User: The target is the plasmid stabilization system protein ParE from Myxococcia.

Target sequence: MIHLELHPGAAQEVDAIIDWYEDQREGLGAEFLAQLRRDLQSITENPRTNPPWPGARTRALDVRRFIMERFPFVLPYVMREDLVVVLAIAHVRRRPGYWLERAKPPRRR

Starting nanobody, numbered sequentially: QVQLVESGGGLVQAGGSLRLSCAASGFTVSSYSMYWYRQAPGKEREWVAAIKKIFDTIEYADSVKGRFTISRDNAKNTVYLQMNSLKPEDTAVYYCYVYNDDSYWGQGTQVTVSA

This is the structural model for those sequences.
């Protein structure tokens, strides 16, 4: 079974994005969350089919990306055995890779 | 610093019950998904139960559904695994796990179920 987690930074970004959309229009944050749920489920169903994030460091860490439907965000994530870790809910206009330090290698067994 | 300390393991006869505890420090258990895993000798570690923060869901492995219950006590910063109707195949070291900004494991507690 594939489990999915948000890095703490990504979790904070979800909360901030929901709040921002609710300030724009009542119910828009709920629409964002509903779309996010669908996209996160899509990642867990086929975590290895999404394209890698370009760049040498991101390739070494096997960071993949999922582009959100309807909303201007990209979801960088990594695989750790049966766990998908979503590193960020990154706005497309934000500096690429600000979340890279969140992609720490797994601890040795 | 993040630490997880399991306790409550022991020897129990088949059909019996045990309650495992996972005392957490360095973070608040209500703010993260909390997982129980187990590992029997010579086998790979397997997932048992989770209280997931994302979407506030509780999930169990098929092998323990209806017999095990995961819960937490936020005031004690502790997660529990109530194990009922124990079987010899439940014999394993049980580990608490959290993903914070990295993976953290407890040292484990031994559960032995005799026939």
């Amino acid at each position: 079974m594939i489990h999915l987690e948000l890095h703490p930074g990504a979790a904070q970004e979800v909360d901030a994005i929901i709040d921002w959309y609710e300030d724009q229009r009542e119910g828009l944050g709920a629409e964002f969350l509903a779309q996010l749920r669908r996209d996160l489920q899509s990642i867990t169903e086929n975590p290895r089919t999404n394209p890698p994030w370009p760049g040498a460091r991101t390739r070494a860490l096997d960071v993949r990306r999922f582009i959100m439907e309807r909303f201007p965000f990209v979801l960088p994530y990594v695989m750790r055995e049966d766990l998908v870790v979503v590193l960020a809910i990154a706005h497309v206009r934000r500096r690429p890779g600000y979340w890279l330090e969140r992609a720490k290698p797994p601890r040795r067994r | 610093q993040v630490q997880l300390v399991e306790s409550g393991g022991g020897l129990v006869q088949a059909g019996g019950s045990l309650r495992l505890s996972c005392a957490a420090s360095g973070f608040t258990v209500s703010s993260y998904s909390m997982y129980w895993y187990r590992q029997a000798p010579g086998k790979e570690r397997e997932w048992v139960a989770a209280i997931k923060k994302i979407f506030d869901t509780i999930e169990y492995a098929d092998s323990v559904k209806g017999r095990f219950t995961i819960s937490r006590d936020n005031a004690k910063n502790t997660v529990y695994l109530q194990m009922n109707s124990l079987k010899p195949e439940d014999t394993a070291v049980y580990y608490c796990y959290v993903y914070n900004d990295d993976s953290y494991w407890g040292q484990g507690t031994q559960v032995t179920v005799s026939a």

Expert: All structures and binding outcomes here are computed predictions, not measurements.

User: What does D101L do in the nanobody's CDR3?

Expert: Predicted affinity falls sharply. Asp101 only grazes the target's His7, Pro8 and Lys104, yet with leucine there is no reliable binding pose. Such light contacts do not explain the loss, though a bulky hydrophobic group may suit this spot poorly.

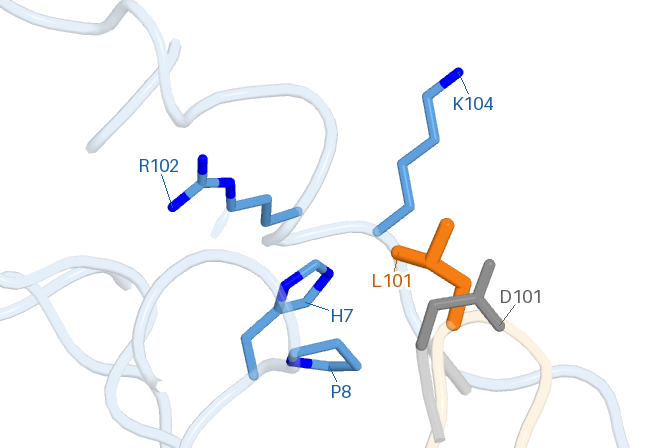
D101L near the target's His7, Pro8, Arg102 and Lys104, with the old side chain gray, the new one orange and target residues blue. In every panel, a dashed line is a polar contact in that particular model; only those that persist from model to model count as bonds in the text.

User: And I54L, in CDR2?

Expert: This variant is a better predicted binder and becomes the parent sequence. Both side chains rest against the target's Leu6. Leucine branches farther from the backbone than isoleucine, which may let it fit this hydrophobic surface more comfortably.

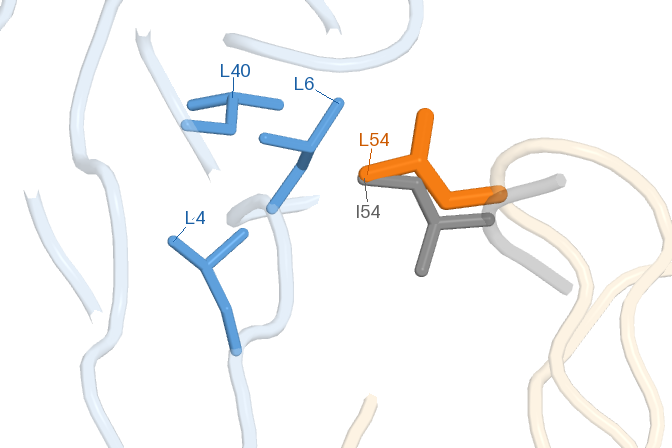
I54L with the target's Leu4, Leu6 and Leu40.

User: What about E59P, also in CDR2?

Expert: Predicted binding is greatly reduced. Glu59 only brushes the target's Met1, but the proline variant has no dependable pose. Proline restricts the backbone and lacks an amide hydrogen, so the cost may lie in the nanobody's own structure.

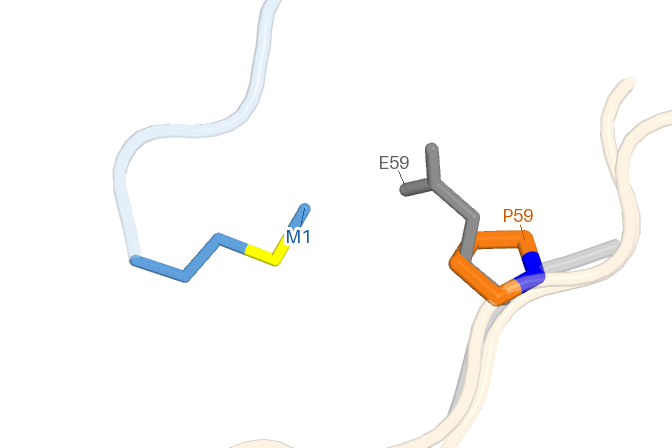
E59P near the target's Met1, with the variant laid onto the parent's pose.

User: How does N100Y in CDR3 fare?

Expert: It is expected to be a weaker binder. Asn100 lies at the fringe of the target's His7 and Pro8, while tyrosine just skims Pro8. The neighboring nanobody residue Asp101 also stops packing against Pro8, suggesting that the ring disturbs the loop without adding a useful contact.

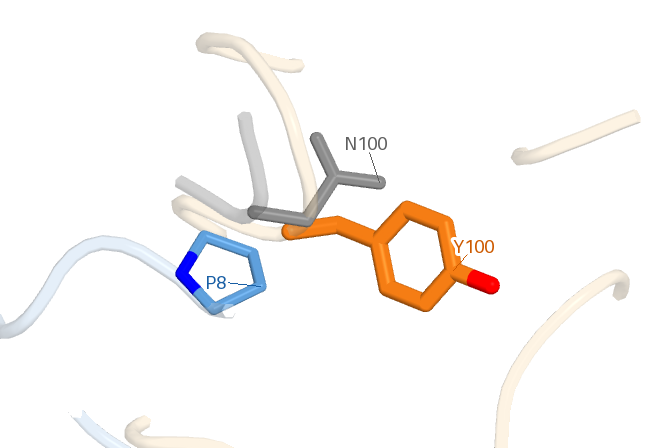
N100Y beside the target's Pro8.

User: What happens with S103Y, farther along CDR3?

Expert: Predicted affinity rises substantially, and the mutation joins the parent sequence. Ser103 has no consistent contact, whereas tyrosine lies against the target's Arg80, Leu83 and Val85. Its broad ring probably helps by covering these two hydrophobic strand residues and the arginine's long side chain. The nanobody's Asp102 also gains contact with the target's Lys104, while its Tyr99 gives up Leu83.

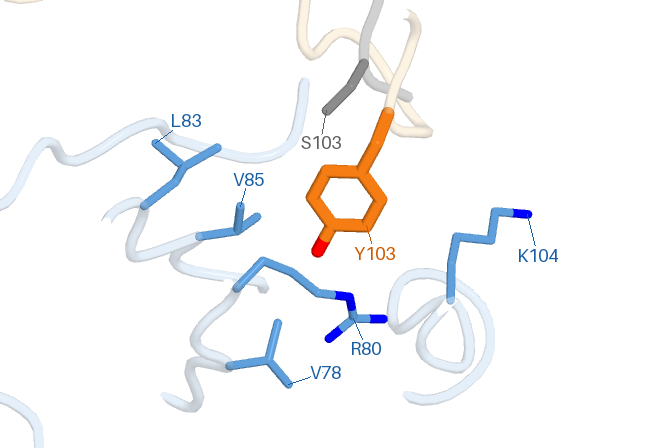
S103Y with the target's Val78, Arg80, Leu83, Val85 and Lys104.

User: And K52N in CDR2?

Expert: The result is a much poorer predicted binder. Lys52 both hydrogen-bonds to the target's His3 and packs against it. Asparagine makes no lasting contact, and the nanobody docks differently. The shorter side chain probably cannot reach far enough to hold this interaction.

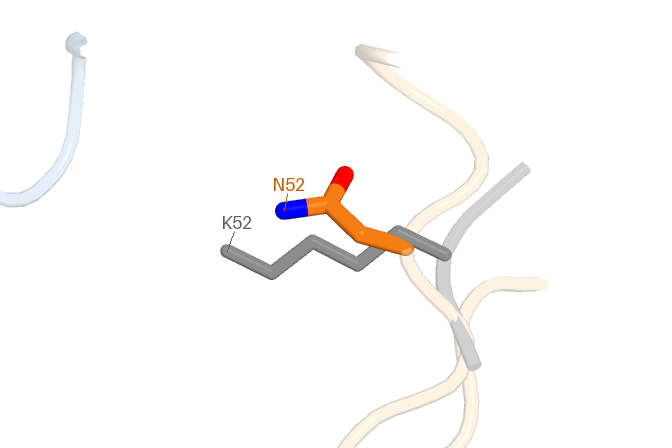
K52N, with the parent laid onto the variant's pose and no target residue close enough to draw.

User: What does the CDR3 pair Y97F/N100V do?

Expert: Predicted binding is improved, so both mutations enter the parent sequence. Phe97 keeps the tyrosine's contact with the target's Leu83, a hydrophobic partner with no obvious need for a hydroxyl. Val100 only grazes the target's Pro8, and the nanobody's Glu59 now settles against the target's Met1. Because the mutations arrive together, neither can be given the credit.

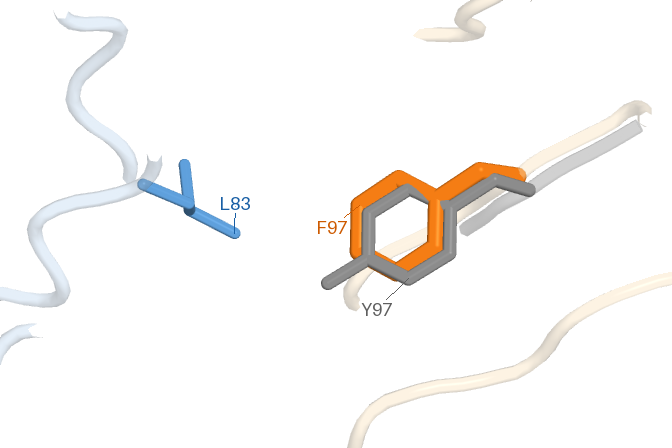
Y97F beside the target's Leu83.

User: What if that position then changes by F97G?

Expert: Predicted affinity drops steeply. Glycine leaves no side chain to meet the target's Leu83. The nanobody's Tyr99 picks up Leu83 but loses the target's His7, Tyr103 loses the target's Arg80, and the salt bridge from framework Arg45 to the target's Glu81 disappears. The ring at 97 therefore seems to support the surrounding contacts too.

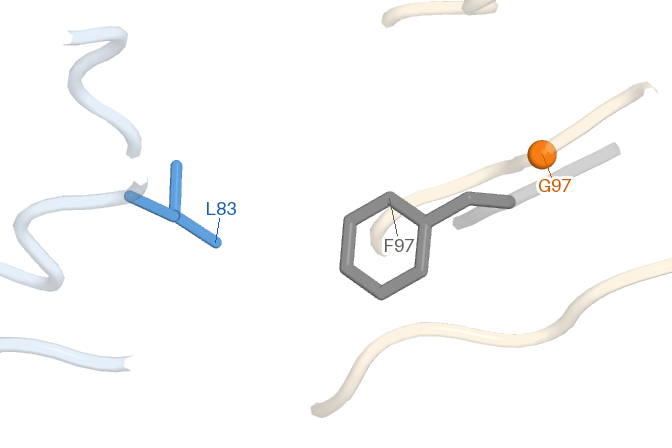
F97G beside the target's Leu83.

User: How about Y99S in CDR3?

Expert: This is expected to be a far weaker binder. Tyr99 spans the target's Glu5, His7 and Val85, and with serine the complex has no trustworthy pose. Serine retains a hydroxyl but presumably cannot replace the ring's reach and flat surface.

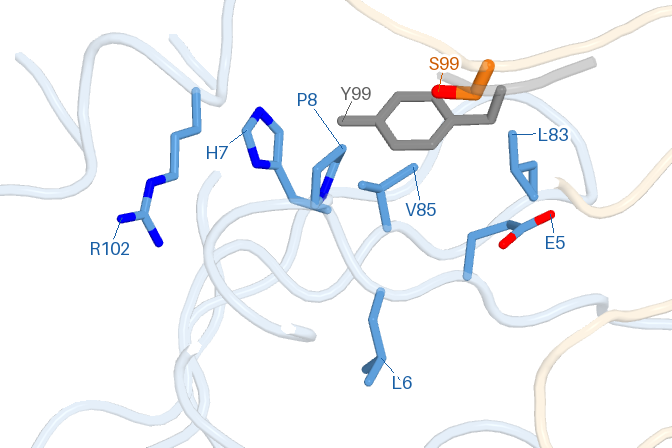
Y99S with the target's Glu5, Leu6, His7, Pro8, Leu83, Val85 and Arg102.

User: What does F55M do in CDR2?

Expert: Predicted binding is strongly reduced. Phe55 lies against the target's helix residue Arg37, while methionine yields no convincing pose. Aromatic rings pair well with arginine side chains, and a flexible hydrophobic chain may be a poor substitute.

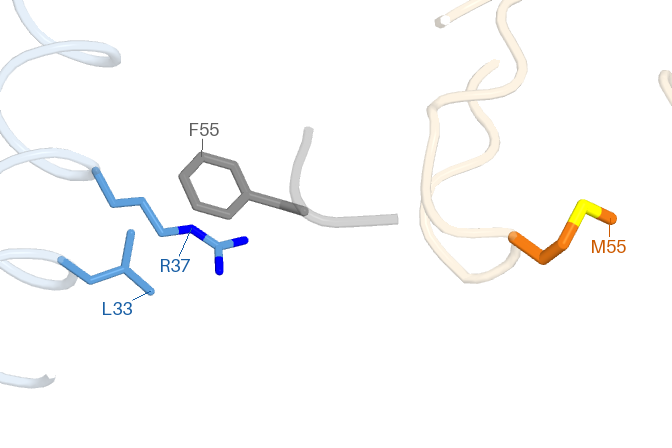
F55M near the target's Leu33 and Arg37, with the variant laid onto the parent's pose.

User: And S33H, in CDR1?

Expert: It makes a far poorer predicted binder. Ser33 hydrogen-bonds to the target's Glu5, and the histidine variant finds no well-defined pose. Histidine can also donate a hydrogen bond, but its ring may be too large for the space.

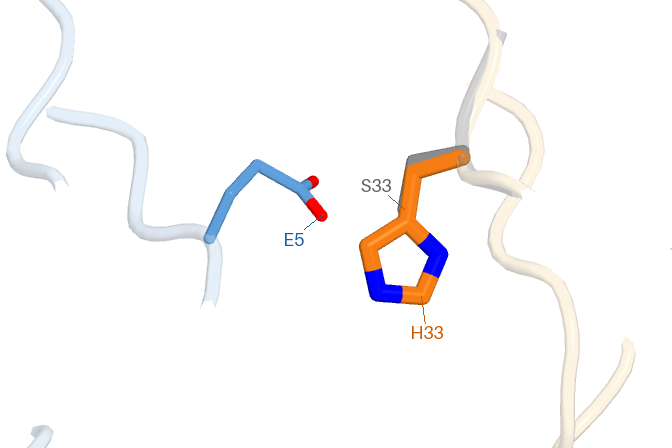
S33H near the target's Glu5, with the variant laid onto the parent's pose.

User: Back at position 52, what about K52D?

Expert: Predicted affinity falls by a wide margin. No reliable pose remains to replace the one in which Lys52 holds the target's His3. Aspartate and asparagine are both short and lack the positive charge, so either feature could matter. Aspartate may additionally be repelled by the target's nearby Glu5.

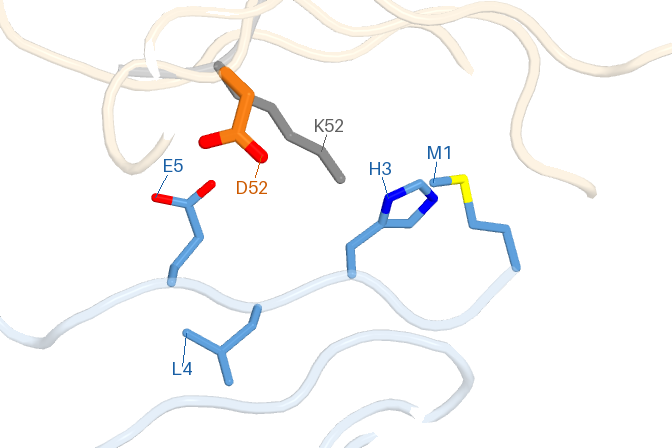
K52D near the target's Met1, His3, Leu4 and Glu5, with the variant laid onto the parent's pose.

User: How does Y99I compare with the parent sequence?

Expert: A much weaker binder is expected. The tyrosine's contacts with the target's Glu5, His7 and Val85 give way to an uncertain pose. Together with the serine result, this suggests that neither hydrophobicity nor a hydroxyl alone replaces the long aromatic side chain.

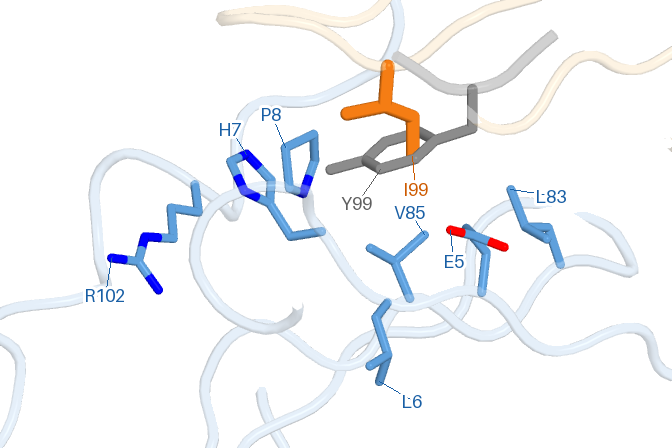
Y99I with the target's Glu5, Leu6, His7, Pro8, Leu83, Val85 and Arg102.

User: What about Y35R/V100L, in CDR1 and CDR3?

Expert: Predicted binding is heavily reduced. In the parent sequence, Tyr35 packs against the target's His3 and Glu5 and hydrogen-bonds to Glu5, while Val100 only skims Pro8. The variant has no dependable pose, even though arginine could in principle pair with Glu5. Losing the well-connected tyrosine is the likelier cause, but this step cannot separate the mutations.

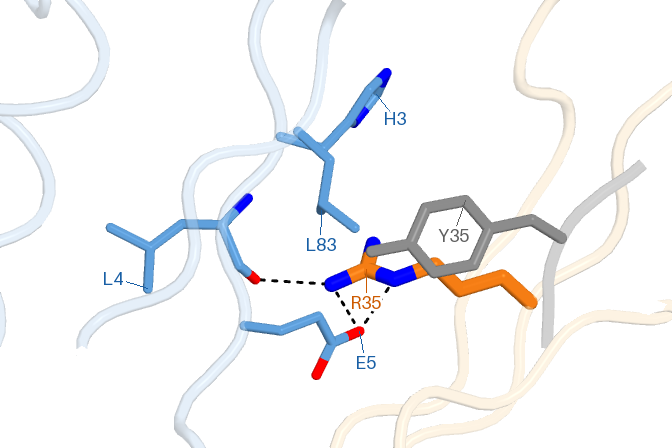
Y35R with the target's His3, Leu4, Glu5 and Leu83.

User: What does D101G do?

Expert: Predicted binding is essentially unchanged, and the parent sequence keeps its aspartate. Asp101 rests on the target's Pro8, whereas glycine just brushes His7, Pro8 and Lys104. The acidic group thus seems dispensable, so the earlier leucine result more likely reflects what leucine adds than what it removes.

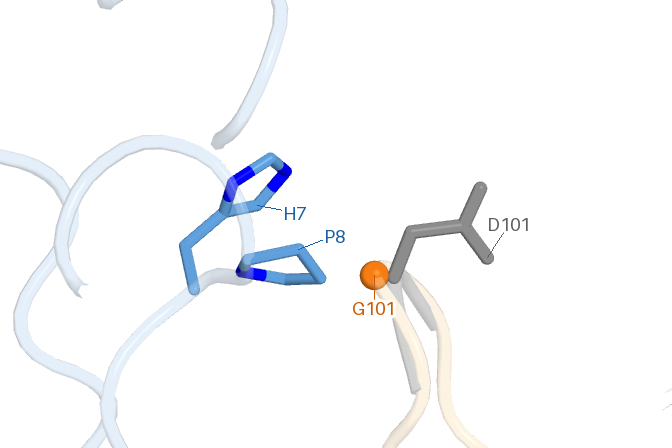
D101G beside the target's His7 and Pro8.

User: And L54I/Y103S, which restores two starting residues?

Expert: Predicted affinity falls markedly. Ile54 still contacts the target's Leu6, but Ser103 only grazes Leu83 where tyrosine covers Arg80, Leu83 and Val85. The nanobody's Asp102 loses the target's Lys104, and its Tyr99 returns to Leu83. Both reversals may contribute, though the earlier single mutations point to position 103 as the larger factor.

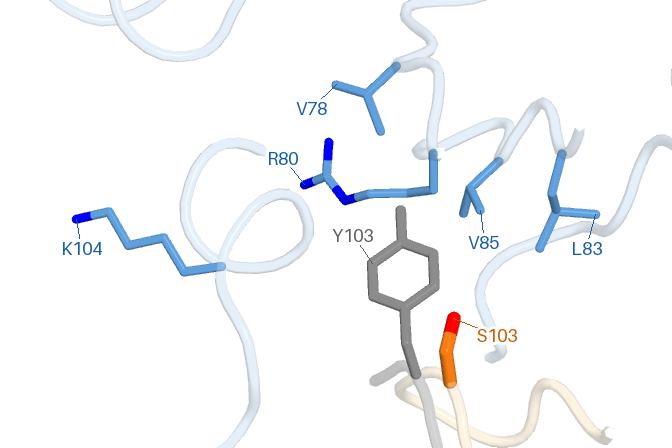
Y103S with the target's Val78, Arg80, Leu83, Val85 and Lys104.

User: Which design comes out best overall?

Expert: The one carrying I54L/Y97F/N100V/S103Y, a far better predicted binder than the starting nanobody, with a confidently modelled interface.

Final sequence: QVQLVESGGGLVQAGGSLRLSCAASGFTVSSYSMYWYRQAPGKEREWVAAIKKLFDTIEYADSVKGRFTISRDNAKNTVYLQMNSLKPEDTAVYYCFVYVDDYYWGQGTQVTVSA

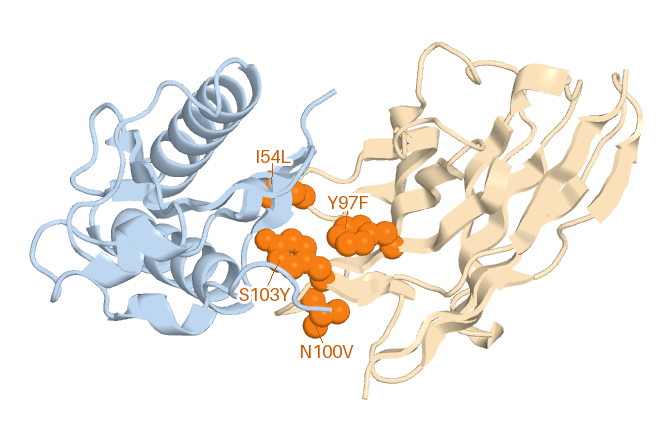
The whole final complex, with the target pale blue, the nanobody pale orange and side chains that differ from the start as orange spheres.

User: What does this target want from a binder?

Expert: The predictions favor aromatic cover over the target's strand residues Leu83 and Val85. The nanobody supplies Phe97 against Leu83, Tyr99 across Glu5, His7 and Val85, and Tyr103 over Arg80, Leu83 and Val85.

Along the target's N-terminal strand, they favor precisely sized hydrogen-bonding groups: small Ser33 and aromatic Tyr35 at Glu5, and long, positive Lys52 at His3. In CDR2, leucine at 54 is preferred to isoleucine against the target's Leu6, and phenylalanine at 55 to methionine against Arg37. The framework completes the modelled interface, with Trp47 on the target's Met1 and His3, Tyr37 hydrogen-bonded to Asp82, and Arg45 paired with Glu81.

The predictions disfavor removing the nanobody's rings at 55, 97, 99 or 103, shortening Lys52, or putting histidine at 33. Lightly contacting positions also need care: proline at 59, tyrosine at 100 and leucine at 101 all reduce predicted binding, whereas glycine at 101 is tolerated.